The target is an LSM domain-containing protein from Hexamita inflata.

Target sequence: MKLLSFLQGLKNQRVKIELKSHYVIEGTVSNVDAYMNVFLLNATIFNNGNELQKVDTIAIRGSTIADVQFSDDFNVDLYLSKAYSKEQAKQK

Starting nanobody, numbered sequentially rather than by an antibody scheme: DVQLVESGGGLVQPGGSLRLSCAASESISSDTLIAWYRQGPGEQRELVAVITDEGMGFYADSVKGRFTISRDNAKNMVYLLMSNLRPEDTAVYYCNRDPDGPWGQGTQVTVSS

Structure prediction before any mutation:
Amino acid sequence: MKLLSFLQGLKNQRVKIELKSHYVIEGTVSNVDAYMNVFLLNATIFNNGNELQKVDTIAIRGSTIADVQFSDDFNVDLYLSKAYSKEQAKQK
Amino acid sequence: DVQLVESGGGLVQPGGSLRLSCAASESISSDTLIAWYRQGPGEQRELVAVITDEGMGFYADSVKGRFTISRDNAKNMVYLLMSNLRPEDTAVYYCNRDPDGPWGQGTQVTVSS
């Protein structure tokens, strides 16, 4: 799977994104576009562990991302197992 | 089916480092995501890190800043560099590309003084 496809799989998941600038942005992924811009809803911006501000929406360029920390709710197995994902979709 | 074989585990002191290796039996294509998991004694298997075909790592909260996942597609290898190891990192470590498929034997990491 390509990075873009994996990032798009995070849609509707709450994530913590660390930028190369060391800012951290925590929010819910609403969209990832073809240029790897990650759009977060209800985001909180941190610097050095301190909350700087909350914003309703923010766009993050993929090239600025150093790491993505995912929450316990993210079901990675769905994105690793294509057969499993197709089977679950058919059961709906 | 691609078989993945884990190696590189061992006994290490707290604060130490190890590099785990995941060798694939076939070429790792650009469409393949590889994940490292671990299972401690009496615990459920938990996800540690994922690497994309472009080399970006995704990390569970418990290992961020201490572990680095990387890959060498020419050698069909994925690595997990573990640093600042703690007793809580003691587990059997597995690499996998399809959680519905068979799991390898894993490689034991023991962090003890």

Nothing here rests on measurement: every structure and every effect on binding is a computed prediction.

## Step 1: M56→I + P99→L

Computationally, the binder carrying M56→I + P99→L binds more favorably than the starting design. In CDR3, P99 lay against the target's D77, L80 and S81. Leucine instead meets F6, V76 and L80, a wholly nonpolar patch that suits it. In CDR2, M56 only grazed the target's I65, and isoleucine brushes G62 and A66 as well.

The binder's D98 also gains contact with target K2, while its D100 loses a hydrogen bond to S81. We can't divide the credit between the mutations, and both enter the working design.

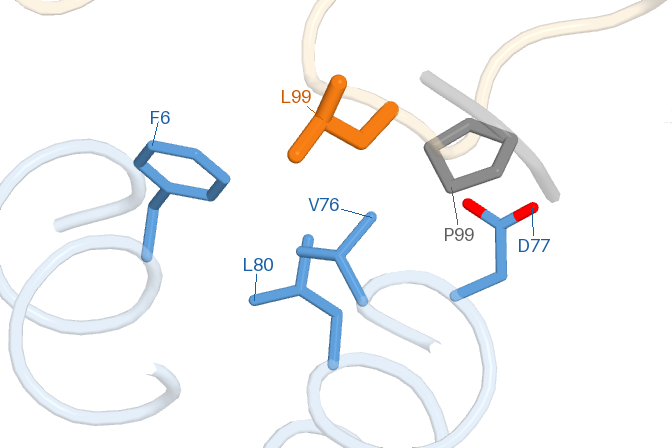
P99→L beside target F6, V76, D77 and L80, with the old binder laid onto the new pose; the old side chain is gray, the new one orange and the target's residues blue. Dashes in these pictures mark polar contacts in a single prediction; some don't hold up in repeat predictions, and the text doesn't count them.

## Step 2: Y59→N

If Y59→N goes ahead, the working design is predicted to remain by far the better binder. Y59, in CDR2, rests against the target's D67 and makes backbone hydrogen bonds to V68 and F70, on a target strand. With asparagine, no reliable bound arrangement emerges. It has the same backbone groups, so the tyrosine ring presumably helps hold them in place. We keep Y59.

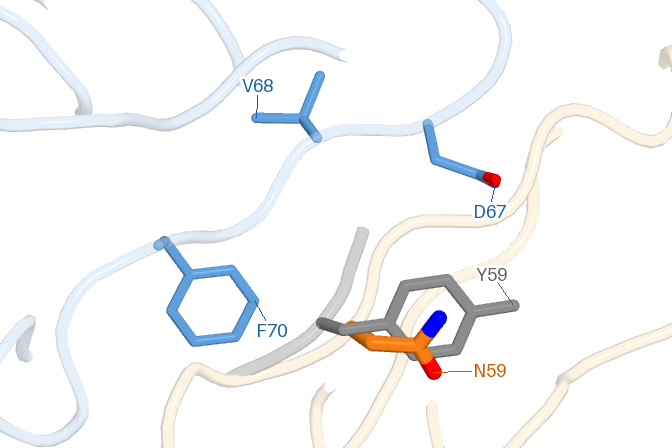
Y59→N near target D67, V68 and F70, with the variant laid onto the earlier design's pose.

## Step 3: G57→L + F58→V

The predicted effect of G57→L + F58→V on binding, judged against the working design, is a large reduction. In CDR2, G57 hydrogen-bonds through its backbone to the target's V68, and F58 sits among F6, L7, V68 and F70. The variant can't be placed with confidence. Valine may be too short to bridge that helix and strand, but we can't separate its effect from leucine's. Neither mutation stays.

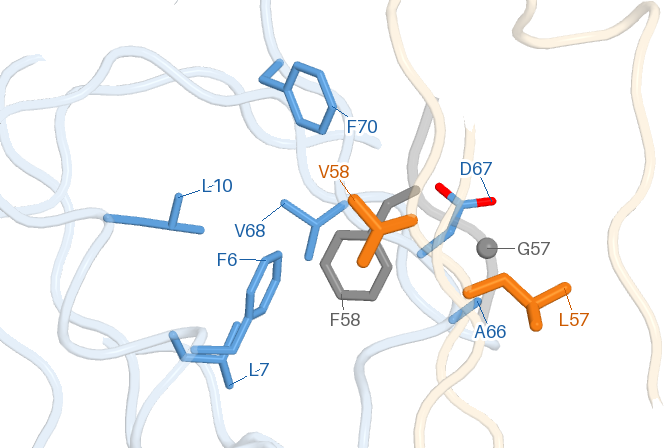
G57→L + F58→V with target F6, L7, L10, A66, D67, V68 and F70.

## Step 4: Y59→L

Y59→L in the binder is expected to lower affinity for the target sharply. The tyrosine lies against target D67 and pairs its backbone with V68 and F70, whereas the leucine variant has no dependable pose. Polar asparagine and nonpolar leucine fare alike, which suggests that something particular to tyrosine, perhaps its flat ring, matters. Y59 remains.

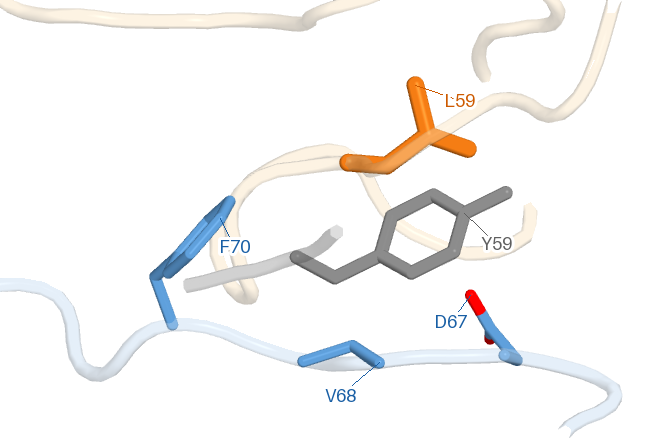
Y59→L beside target D67, V68 and F70.

## Step 5: D98→T

Computationally, the binder carrying D98→T binds less favorably than the working design. D98, in CDR3, touches the target's K2, and with threonine the complex becomes uncertain. An acidic side chain may be useful near that lysine, although no salt bridge is seen. We retain the aspartate.

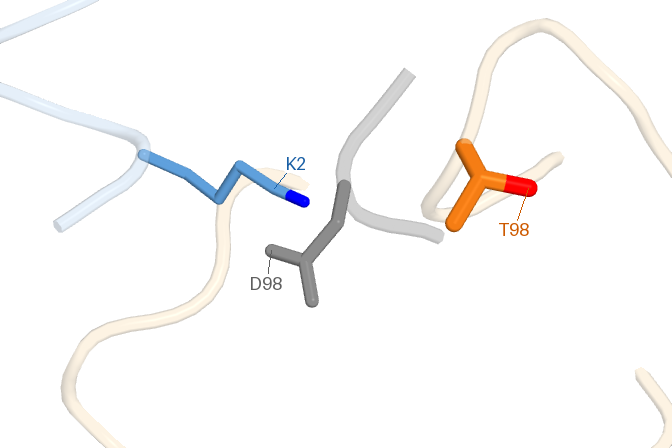
D98→T near target K2, with the variant laid onto the earlier design's pose.

## Step 6: T52→L

With T52→L, the variant is predicted to bind less well than the working design. Threonine and leucine at this CDR2 position both pack against L3 of the target's first helix, so the contacts don't explain the loss. Leucine looks a natural partner for another leucine, but there may be little room for it. The mutation is dropped.

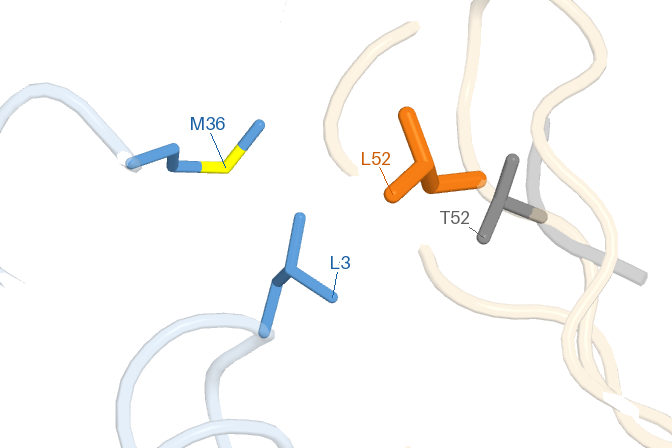
T52→L beside target L3 and M36.

## Step 7: F58→W

Judged against the working design, the computed effect of F58→W is a steep drop in binding. The binder's phenylalanine nestles among target F6, L7, V68 and F70, while tryptophan yields no trustworthy pose. This time position 58 changes alone, and I infer that the hydrophobic site fits too closely to accept a larger ring. F58 stays.

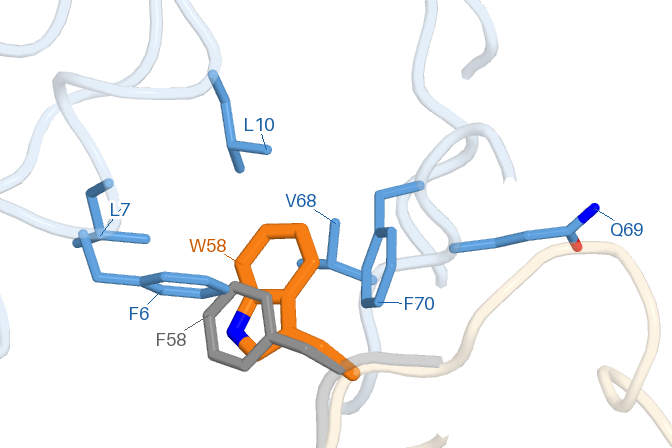
F58→W among target F6, L7, L10, V68, Q69 and F70, with the variant laid onto the earlier design's pose.

## Step 8: E54→G + F58→Y

E54→G + F58→Y is expected to weaken affinity greatly relative to the working design. E54, in CDR2, has no lasting contact with the target, whereas F58 engages F6, L7, V68 and F70. How the variant would sit is unresolved. Tyrosine's hydroxyl could be costly to bury among those nonpolar residues, but glycine could also loosen the loop, so the blame stays open. We discard both.

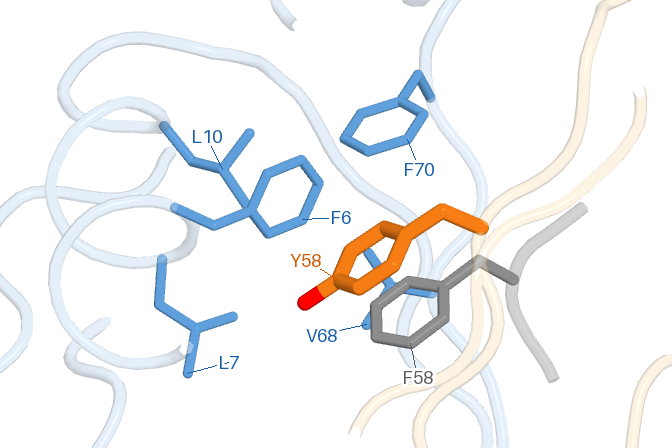
F58→Y among target F6, L7, L10, V68 and F70.

## Step 9: V50→R

In the calculation, the binder carrying V50→R compares very unfavorably with the working design. V50, in CDR2, presses against the target's F6, and arginine leaves no convincing complex. A long, charged side chain is probably a poor substitute in this compact nonpolar contact. Valine is kept.

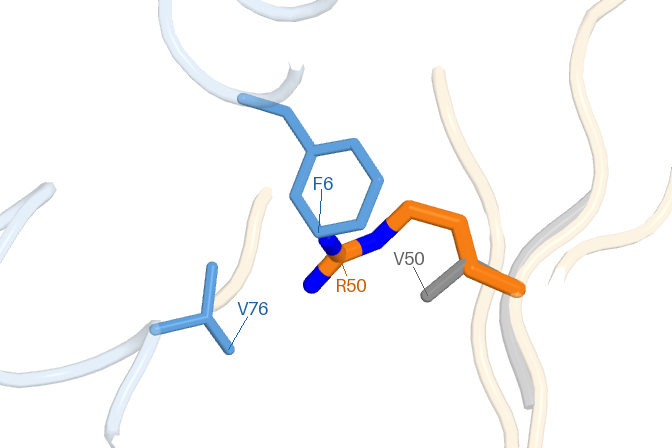
V50→R near target F6 and V76, with the variant laid onto the earlier design's pose.

## Step 10: G57→K

If G57→K goes ahead, the working design is predicted to be outperformed by a wide margin. Glycine's backbone hydrogen bond to target V68 survives, and lysine adds one to A66, extending the pairing along the strand. Next door, the binder's F58 gains contact with target L3.

Notice that the new bond belongs to the backbone: the target's D67 is nearby, but no salt bridge to K57 appears. Replacing flexible glycine may steady an extended conformation, though leucine here, alongside F58→V, brought no visible benefit. K57 joins the working design.

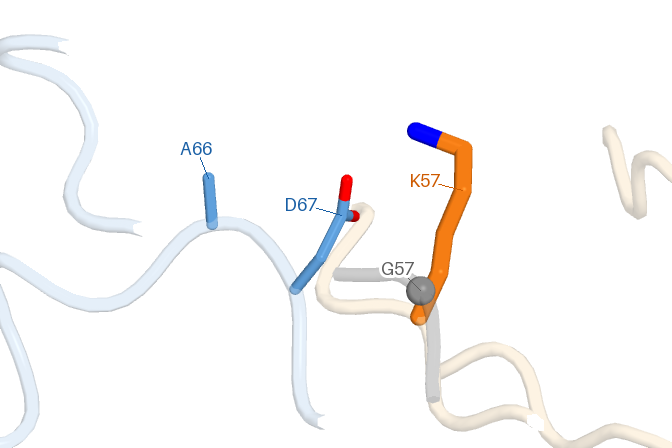
G57→K beside target A66 and D67.

## Step 11: Y59→L + D98→Y

The modelled effect of Y59→L + D98→Y, against the updated working design, is a large reduction in binding. L59 preserves the backbone bonds to target V68 and F70. Y98 trades aspartate's contact with K2 for target M1, F6, Y79 and L80, while the binder's L99 leaves F6 and picks up M1.

So a broader set of contacts doesn't guarantee a better design. Y59→L was already costly alone and may account for the loss, but Y98 isn't isolated. Neither is carried forward.

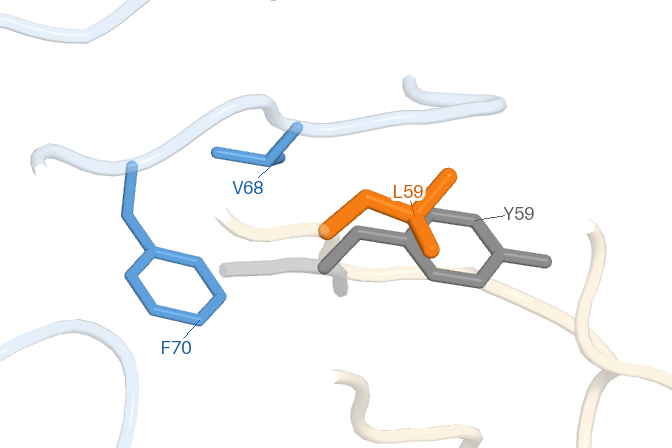
Y59→L beside target V68 and F70.

## Step 12: T52→S

T52→S is expected to raise affinity above that of the working design. Serine keeps threonine's contact with target L3. Meanwhile the binder's D31, in CDR1, comes against target K2 and hydrogen-bonds to its backbone. Since leucine did worse at 52 and serine does better, a smaller side chain plausibly lets the binder settle closer to the start of the helix. We adopt S52.

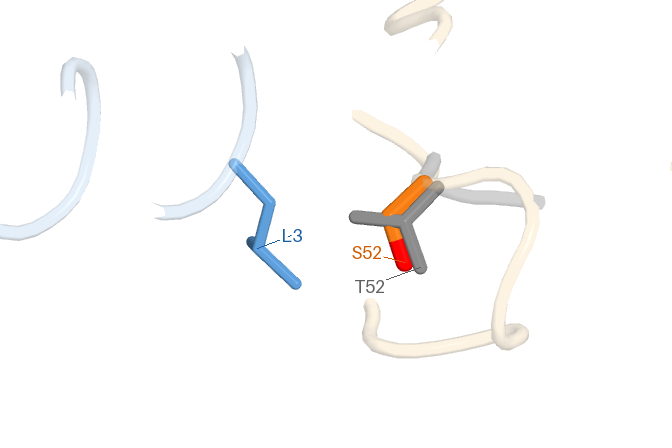
T52→S beside target L3.

## Step 13: V50→S

Computationally, the binder carrying V50→S binds far less favorably than the working design. Valine packs against target F6, and with serine the binder finds no well-defined placement. Both a large charged residue and a small polar one have now fared badly here, pointing to a need for valine's nonpolar surface. V50 stays.

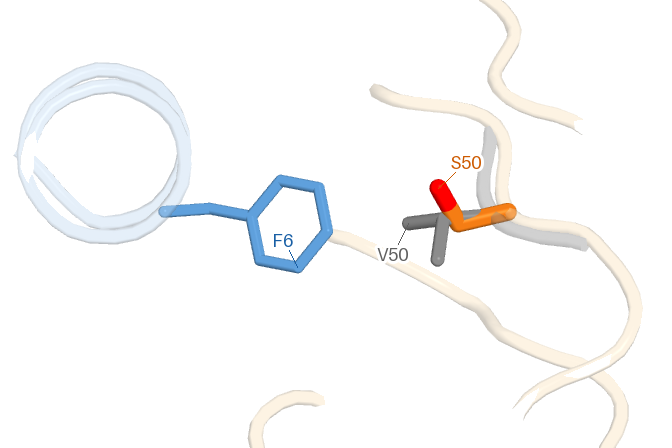
V50→S near target F6, with the variant laid onto the earlier design's pose.

## Step 14: I34→M

With I34→M, the working design is predicted to be roughly matched as a binder. Neither side chain at this CDR1 position makes steady contact with the target, which may be why the swap is tolerated. The binder's D31 loses its packing against target M1 and K2 at no clear cost. With nothing gained, we keep I34.

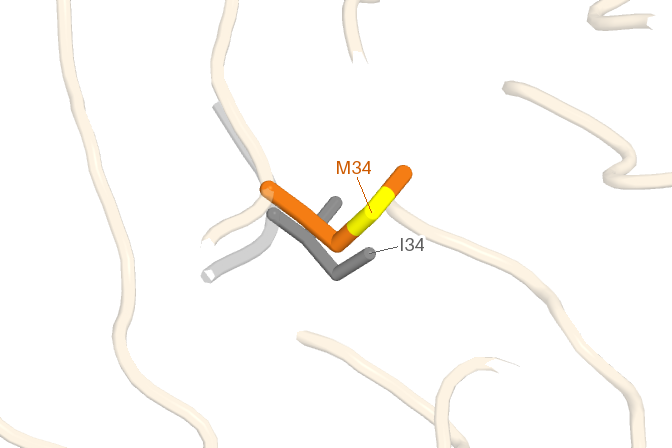
I34→M, with no target residue close enough to be drawn.

## Step 15: E54→D

The predicted effect of E54→D, relative to the working design, is about neutral. Glutamate and aspartate both just skim the target's L3. Shortening a peripheral side chain while keeping its charge seems to matter little, and E54 remains.

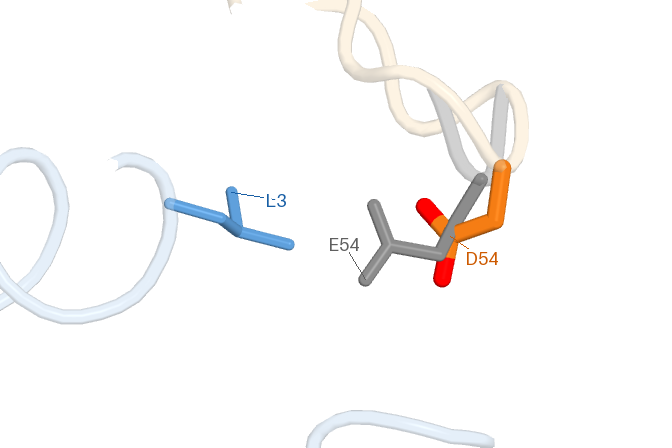
E54→D beside target L3.

## Step 16: G55→L

G55→L is expected to leave affinity far below that of the working design. G55, in CDR2, makes only a glancing contact with target A66, yet the leucine variant has no settled pose. So faint a contact doesn't explain the loss. The loop may need a backbone shape that glycine allows, or lack space for a side chain. We keep G55.

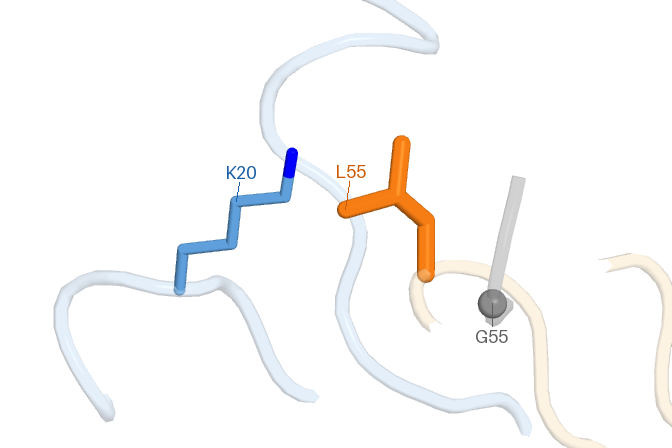
G55→L near target K20, with the variant laid onto the earlier design's pose.

## Step 17: L33→Y

In the model, the binder carrying L33→Y binds much less favorably than the working design. L33, in CDR1, covers target K2, L3 and F6. Tyrosine keeps K2 and L3 but exchanges F6 for M1.

The changes spread. The binder's Y37, L47 and D98 gain contacts with target V76, F74 and M1, respectively. But its D31 loses both M1 and the hydrogen bond to K2, and its F58 loses L10. The larger ring seems to shift the binder away from a better fit, so L33 stays.

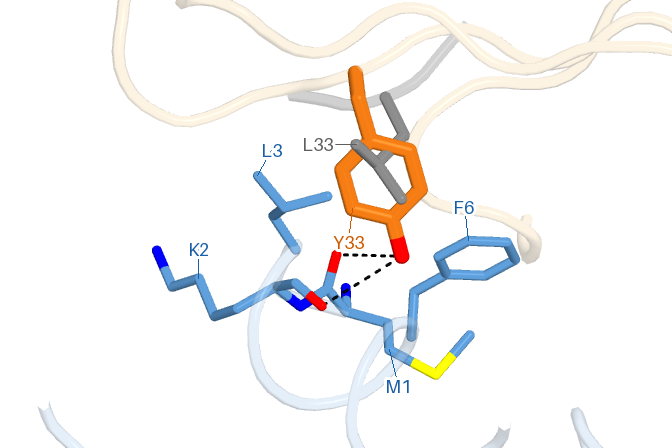
L33→Y beside target M1, K2, L3 and F6.

## What this target wants

The best design overall carries T52→S + M56→I + G57→K + P99→L. It is predicted to bind far better than the starting nanobody, with a confidently modelled interface.

Final sequence: DVQLVESGGGLVQPGGSLRLSCAASESISSDTLIAWYRQGPGEQRELVAVISDEGIKFYADSVKGRFTISRDNAKNMVYLLMSNLRPEDTAVYYCNRDLDGPWGQGTQVTVSS

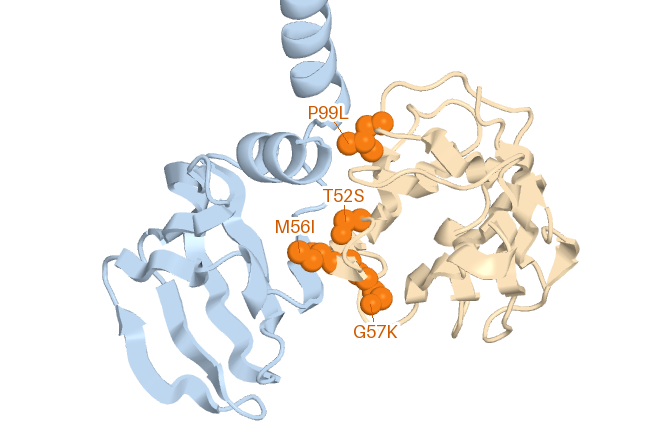
The whole final complex, with the target pale blue, the binder pale orange and the side chains that differ from the start as orange spheres.

The predictions favor closely fitted nonpolar side chains around the target's F6. On the binder, that means phenylalanine at 58, which also reaches L3, L7, L10, V68 and F70, supported by L33, L47 and V50. L99 links F6 to L80, though its benefit is seen only together with I56.

They also favor backbone pairing with the target strand at A66, V68 and F70, supplied by the binder's K57 and Y59. The framework continues this edge, with D61 and S62 hydrogen-bonding around target Q69 to D72 and K64 forming a salt bridge to D67, though these positions go untested. Near the start of the target's first helix, the preference is for a small serine at binder position 52 and aspartate at 98, with D31 bonding to the backbone of K2.

The predictions argue against extra bulk at binder positions 33, 52, 55 and 58, polar or charged residues at 50, and asparagine or leucine at 59. Conservative swaps at 34 and 54 make little difference. Overall, they favor a snug hydrophobic fit beside a well-paired strand.